User: The target is dTTP/UTP pyrophosphatase from Eubacteriales: MALILASGSPRRRELMALIAPDYTVMTSDVDESKIAADTPAHLAQALATAKARAVAASHPEDIVCGFDTVVECDGEVFGKPHDEADALRMLRALSGCTHKVHTGVCICRGTRAAATVETTLVTFSSIEEEDLLAYVRTPEPYDKAGAYAIQGHAALWCVGIAGCYYNIMGLPVHRAAQLLRAFR

The starting nanobody, numbered sequentially along its chain: AVQLQASGGGFVQPGGSLRLSCAASGFTDNIDAIGWFRQAPGKEREFVSAIGWSDDSTYYADSVKGRFTISRDNSKNTVYLQMNSLRAEDTATYYCAADVFDVSSGGLDYYWGQGTQVTVSS

Modelled complex:
């Protein structure tokens, strides 16, 4: 019985190491456009579940952990930006506002599964246009939900956080560790 | 640490093509993204294109969409920038950069390659 992280994200790989020192990374193709939910939080949970299930189908005796992170701004889901203009649109919407970060968590083995979603509130200051333009001219935004990384240079805009910090990075370490303990 | 080596620059006429390469070595498992940036003399460095390391999602500045294509060869840890329909305005030093998760700090660092010169002139 192996422990599998169903994510290629290097941030999730480093955070998973805090939970378990020995694990392997495996991913599979999931058509995220086919997955719908009634809220951004439920969408994150559904996507995490789909990712875990896709890997678990070929590894029925292993524990598989799936994760998916979305940023919610005024009810709209912010995924990864498609281009620079999309990154600017997202960051302008987040400027001066409190937004939500939802990370879905699914732990499964065979047909057994446990899934949940962790939500963290993040408040940004108003962002000067010059700083915004400078930020989107770095590599940081382009593989991150909401076009930012709280652990990177977007930290300069963070007024406050309510909830799990690691959830914003893409893996709510405490919640995931609790769910994994239940499977062991 | 991550080391990046950019190559493939040169002289080309307007309308021509060049292919830039960025070879990543060292601690590459922690790379979040690799991007191309350019800087003309007397101007600020600007974003050109990027590729996400885990899912190969691609991103482009408006000025290069439809002309430039970024891609990655996972077997070689190499990112390519295919530059077509080059214009005089594309003349710049091109740099690749990696956004890397630093386990010891829990934050992100940038690693920059050496520049490679692209000159578009008739």
């Amino acid at each position: 019985m192996a422990l599998i992280l169903a994510s290629g994200s290097p941030r999730r790989r480093e955070l998973m190491a805090l939970i378990a020192p020995d694990y392997t990374v495996m991913t599979s193709d999931v058509d995220e456009s086919k997955i719908a939910a009634d809220t951004p939080a439920h969408l994150a949970q559904a996507l995490a579940t789909a990712k875990a299930r896709a890997v678990a189908a070929s590894h029925p005796e292993d524990i598989v952990c799936g994760f998916d992170t979305v940023v919610e701004c005024d009810g709209e889901v912010f995924g990864k930006p498609h281009d620079e203009a999309d990154a600017l649109r997202m960051l302008r919407a987040l400027s001066g506002c409190t937004h939500k970060v939802h990370t879905g968590v699914c732990i499964c083995r065979g047909t057994r599964a446990a899934a949940t979603v962790e939500t963290t509130l993040v408040t940004f200051s108003s962002i000067e246009e010059e700083d915004l333009l400078a930020y989107v001219r770095t590599p940081e935004p382009y593989d991150k939900a909401g076009a930012y990384a709280i652990q990177g240079h977007a930290a300069l805009w963070c007024v406050g956080i309510a909830g799990c910090y690691y959830n914003i990075m893409g893996l709510p370490v405490h919640r995931a560790a609790q769910l994994l303990r239940a499977f062991r | 640490a991550v080391q990046l080596q950019a190559s493939g620059g040169g002289f080309v006429q307007p309308g021509g093509s060049l292919r830039l390469s960025c070879a990543a070595s060292g601690f590459t498992d922690n790379i979040d993204a690799i991007g191309w940036f350019r800087q003309a003399p007397g101007k600020e460095r600007e974003f050109v294109s990027a590729i996400g390391w885990s899912d190969d999602s691609t991103y482009y500045a408006d000025s290069v969409k439809g002309r430039f294509t970024i891609s990655r060869d996972n077997s070689k840890n190499t990112v390519y920038l295919q530059m077509n329909s080059l214009r005089a305005e594309d003349t710049a030093t091109y740099y690749c950069a990696a956004d890397v998760f630093d386990v010891s700090s829990g934050g992100l660092d940038y690693y920059w390659g050496q520049g490679t010169q692209v000159t578009v002139s008739s």

Reply: All structures and binding outcomes here are computed predictions, not measurements.

User: In which direction does the binder edit p.Phe101Tyr push binding?

Reply: Upward, in the prediction. In CDR3, either ring lies against target Arg11, Glu14 and Met169. The added hydroxyl may suit these partly charged surroundings, though the unchanged contacts do not explain the gain. Tyr101 enters the working design.

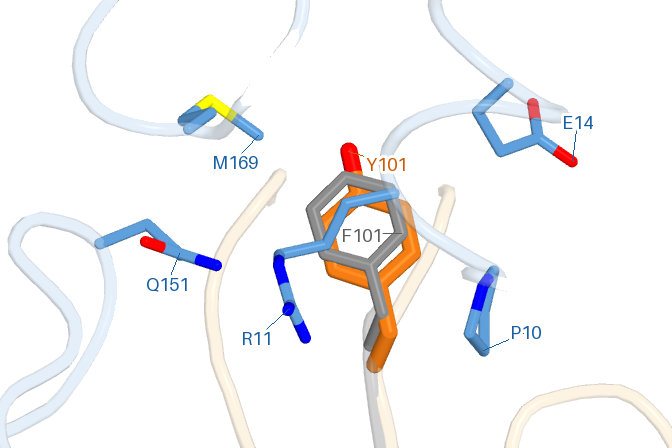
p.Phe101Tyr, with the old side chain gray, the new one orange and target residues, including Arg11, Glu14 and Met169, blue. Each close-up shows one of several predicted models, with close polar atoms joined by dashes; the text goes by what most predictions agree on, which may be fewer bonds.

User: Should p.Tyr101Leu be considered a gain-of-binding mutant?

Reply: No, it is predicted to lose binding. Leucine still touches target Glu14 but gives up Arg11 and Met169, suggesting that it is too small to span the patch the ring covers. Tyr101 stays.

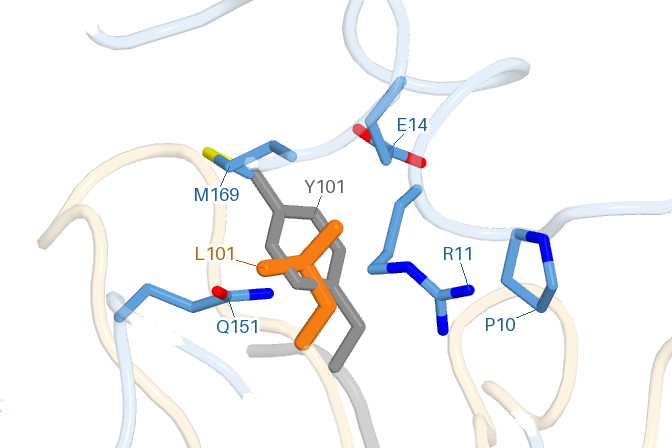
p.Tyr101Leu beside target Arg11, Glu14 and Met169.

User: True or false: compared with the working design, p.Tyr59His + p.Ala97Lys changes binding very little.

Reply: False; predicted binding deteriorates sharply. In the working design, CDR2 Tyr59 rests on target Pro81, Tyr142 and Asp143, and CDR3 Ala97 on target Pro139. The mutant cannot be placed reliably, so its contacts are unknown. A long, charged lysine may crowd the proline, but either edit could be responsible, and neither is kept.

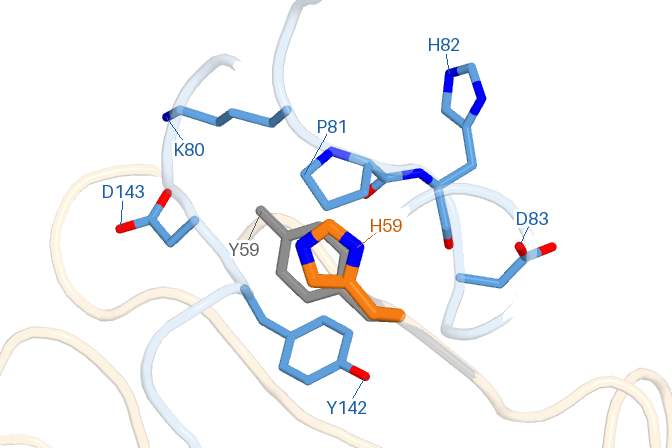
p.Tyr59His laid onto the earlier design's pose, near target Pro81, Tyr142 and Asp143.

User: What's the verdict on p.Leu108Glu?

Reply: Favourable: modelled binding improves. Glutamate preserves this CDR3 position's contacts with target Glu140, Gln151 and Gly152 and adds a hydrogen bond to Gln151. A leucine side chain cannot make that bond, which plausibly explains the gain. Glu108 is carried forward.

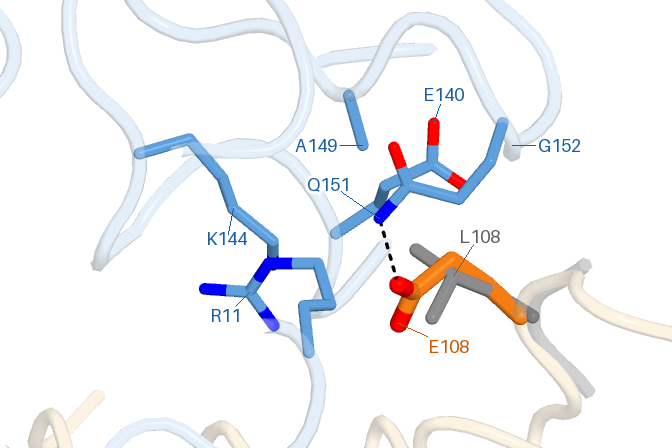
p.Leu108Glu among target Glu140, Lys144, Gln151 and Gly152.

User: Would you expect p.Tyr101Trp to loosen the binder's hold?

Reply: Yes, the predicted hold loosens greatly. In the working design, Tyr101 now fits among target Pro10, Arg11, Glu14, Gln151 and Met169, hydrogen-bonding to Glu14. Tryptophan yields no dependable arrangement of the complex; its double ring is probably too bulky for a site that accepts phenylalanine and tyrosine. Tyr101 remains.

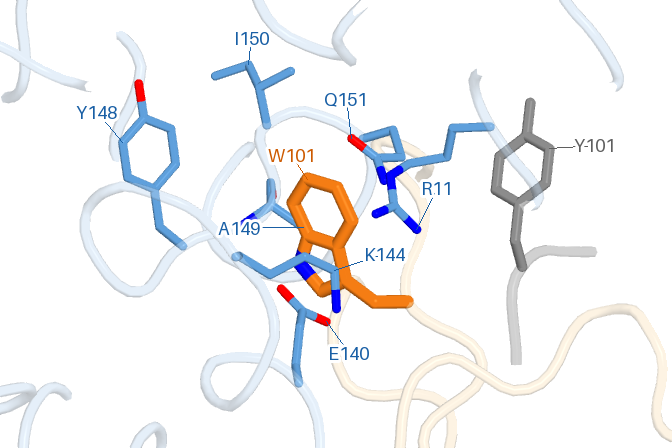
p.Tyr101Trp laid onto the earlier design's pose, near target Arg11, Lys144 and Gln151.

User: Does p.Asp99Tyr + p.Tyr110Ile leave binding unchanged?

Reply: No, computed binding falls steeply. Before these CDR3 edits, Asp99 forms a salt bridge with target Lys144, while Tyr110 covers target Thr138, Pro139 and Glu140 and hydrogen-bonds to the last. The mutant's placement is uncertain. Lost polar bonds or altered bulk could explain the fall, but the two effects cannot be separated. Both edits are dropped.

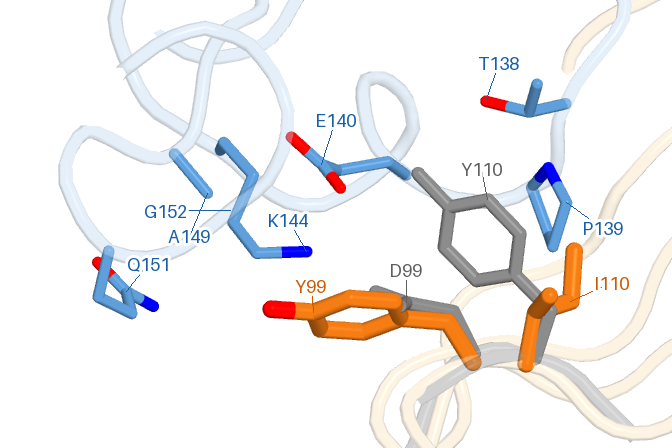
p.Asp99Tyr + p.Tyr110Ile laid onto the earlier design's pose, near target Pro139, Glu140 and Lys144.

User: In which direction does p.Tyr59Lys + p.Glu108Asp push binding?

Reply: Upward, as modelled. Lys59 exchanges tyrosine's packing against target Pro81 and Tyr142 for contact with His82, a hydrogen bond to the Tyr142 backbone and a salt bridge with Asp143. The binder's shorter Asp108 leaves target Glu140 and Gly152, still bonds to Gln151 and pairs with Lys144.

Elsewhere, binder Glu44 and Arg45 engage target Arg137, while binder Lys65 stops touching target Asp83. Better charge pairing is a likely reason for the gain, though neither edit can take sole credit. Both join the working design.

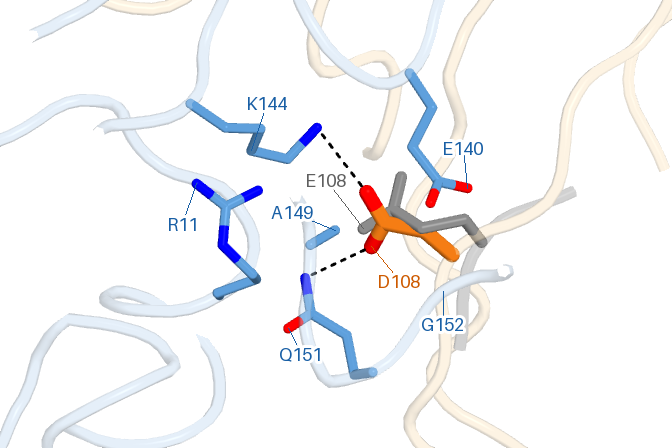
p.Glu108Asp beside target Glu140, Lys144 and Gln151.

User: Does p.Asp108Met count as a gain-of-binding mutant?

Reply: No, it loses binding in the prediction. Methionine keeps the backbone hydrogen bond to target Gln151 and touches Gly152, but forfeits the other Gln151 bond and the Lys144 salt bridge. Binder Asn30 also leaves target Pro10. As with leucine, a hydrophobic side chain seems to serve less well here than an acid. Asp108 stays.

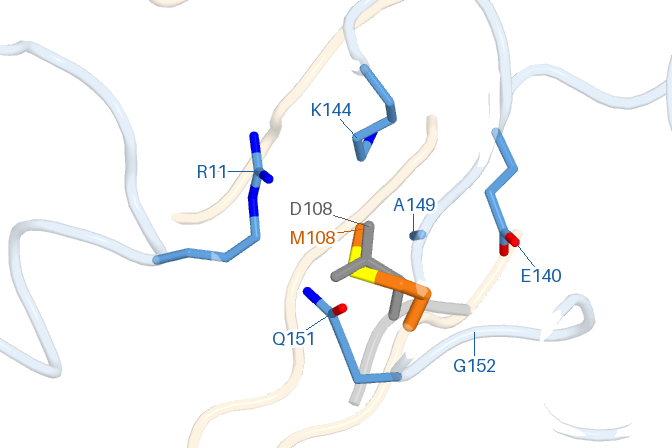
p.Asp108Met beside target Lys144, Gln151 and Gly152.

User: True or false: p.Asp109Tyr makes little difference to binding.

Reply: True, according to the prediction. Neither side chain at this CDR3 position makes lasting contact with the target, which probably explains why such different chemistry is tolerated. The working design keeps Asp109.

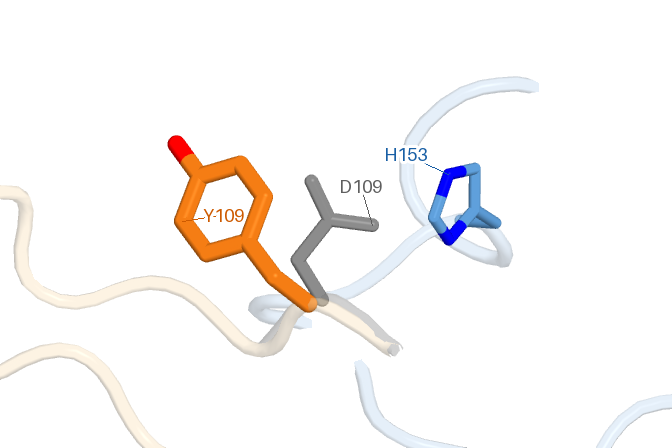
p.Asp109Tyr with target His153.

User: What's the verdict on p.Asp32Glu + p.Asp108Glu?

Reply: Favourable, with stronger predicted binding. Each acid grows by one carbon. In CDR1, Glu32 retains contact with target Pro10 and salt bridges to Arg11 and Lys144, adds packing against Arg11 and no longer sits close to the negative Asp143. Binder Glu108 keeps the salt bridge to target Lys144 and one hydrogen bond to Gln151, and also reaches Glu140, Ala149 and Gly152.

The broader contact may outweigh the nearby charge of target Glu140 and the loss of three links: binder 108's backbone bond to target Gln151, binder Tyr101's contact with that glutamine, and binder Arg45's bond to target Arg137. Both edits are kept, their separate shares unknown.

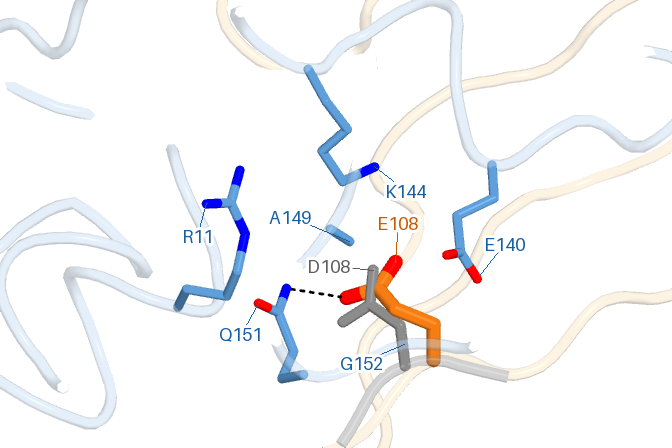
p.Asp108Glu among target Glu140, Lys144, Ala149 and Gln151.

User: Would you expect p.Asp99Val + p.Gly106His to loosen the hold?

Reply: No, the modelled hold is about the same. Val99 still lies against target Pro139 and Glu140, losing both the attraction to Lys144 and the repulsion from Glu140. Also in CDR3, Gly106 only grazes target Gln151 and Met169, whereas histidine hydrogen-bonds to target Glu14. These changes may cancel out. Neither edit is adopted.

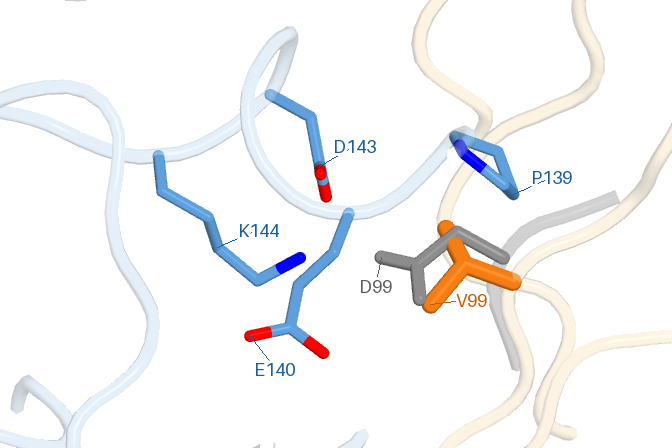
p.Asp99Val beside target Pro139, Glu140 and Lys144.

User: Does p.Ala33Thr leave binding unchanged?

Reply: Yes, predicted binding is essentially unchanged. CDR1 Ala33 sits against target Asp143, while threonine only brushes that residue and Pro139. Its hydroxyl apparently finds no useful partner, and Ala33 stays.

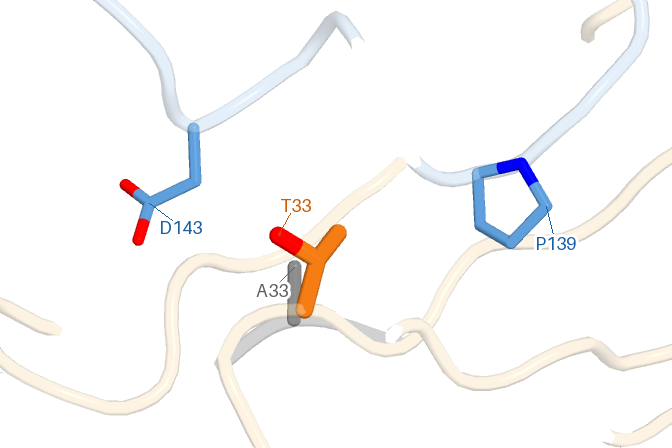
p.Ala33Thr beside target Pro139 and Asp143.

User: Which way does p.Ala98Tyr push binding?

Reply: Downward, in the prediction. Either residue at this CDR3 position scarcely reaches target Pro139, so the effect looks indirect. Binder Tyr110 loses its packing against target Glu140 and its hydrogen bond to His153, and binder Glu32 and Asp99 approach the like-charged target Asp143. The large ring may shift the loop. Ala98 is retained.

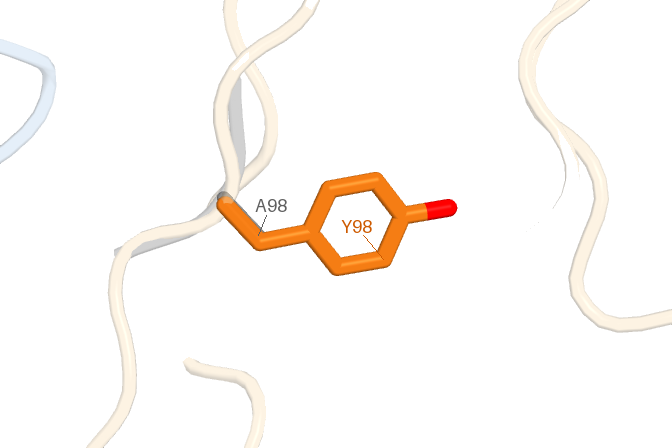
p.Ala98Tyr, with no target residue near enough to be drawn.

User: Should p.Gly52Ser be considered a gain-of-binding mutant?

Reply: No, its computed effect is neutral. CDR2 Gly52 skims target Asp143, and serine adds only a glancing contact with target Lys80. Binder Lys59 gains contact with target Pro81 but loses its bond to the Tyr142 backbone, perhaps an even trade. Gly52 stays.

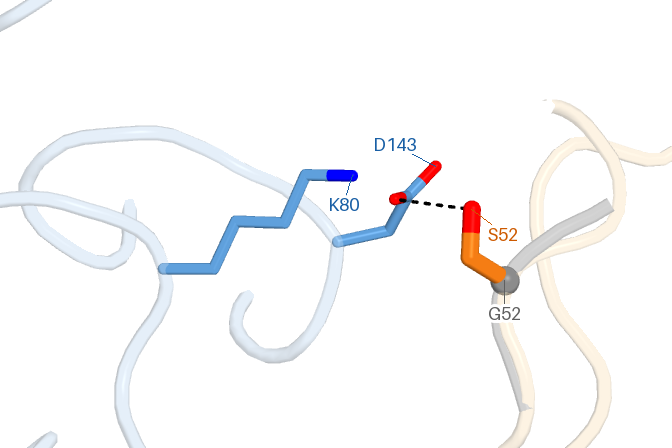
p.Gly52Ser beside target Lys80 and Asp143.

User: True or false: p.Ala98Val + p.Tyr110Thr changes binding very little.

Reply: False; predicted binding deteriorates severely. Binder Ala98 hardly meets the target, but Tyr110 spreads over target Thr138, Pro139, Glu140 and His153, hydrogen-bonding to the last two. No trustworthy complex emerges for the mutant. Threonine is probably too short to replace the ring, although valine may also disturb the loop. Neither edit is kept.

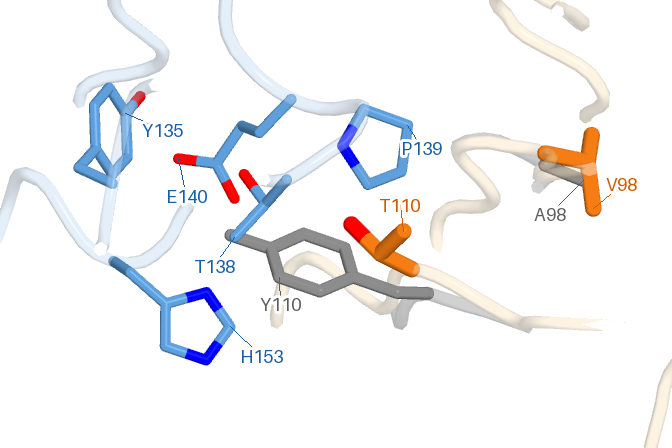
p.Ala98Val + p.Tyr110Thr laid onto the earlier design's pose, near target Thr138, Pro139, Glu140 and His153.

User: Which design ranks highest overall?

Reply: The one carrying p.Asp32Glu + p.Tyr59Lys + p.Phe101Tyr + p.Leu108Glu. It is predicted to bind far better than the start, with a confidently modelled interface.

Its sequence is: AVQLQASGGGFVQPGGSLRLSCAASGFTDNIEAIGWFRQAPGKEREFVSAIGWSDDSTKYADSVKGRFTISRDNSKNTVYLQMNSLRAEDTATYYCAADVYDVSSGGEDYYWGQGTQVTVSS

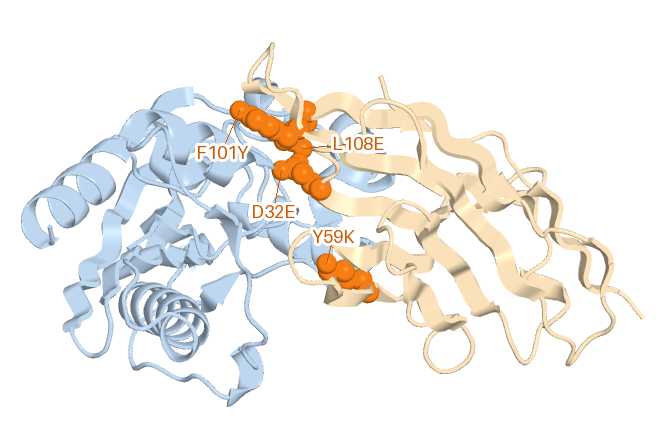
The whole final complex, with the target pale blue, the binder pale orange and side chains that differ from the start as orange spheres.

User: What does this target want from a binder?

Reply: The predictions favour matched charges alongside well-fitted rings. Binder position 108 prefers an acid to a hydrophobic side chain, facing target Lys144 and Gln151. Binder Glu32 pairs with target Arg11 and Lys144, and binder Lys59 with target Asp143, though each is supported only by a combined edit.

Tyrosine is the best residue tried at binder 101, against target Arg11, Glu14 and Met169. Binder Tyr110 appears worth preserving over target Thr138 to Glu140 and His153, though it is never edited alone. The binder's unedited framework residues Phe37, Phe47 and Trp112 add aromatic contact around target Pro139 and Tyr142.

The predictions discourage leucine or tryptophan at binder 101, a bulky ring at 98, the paired edits that remove Tyr110, and histidine at 59 combined with lysine at 97.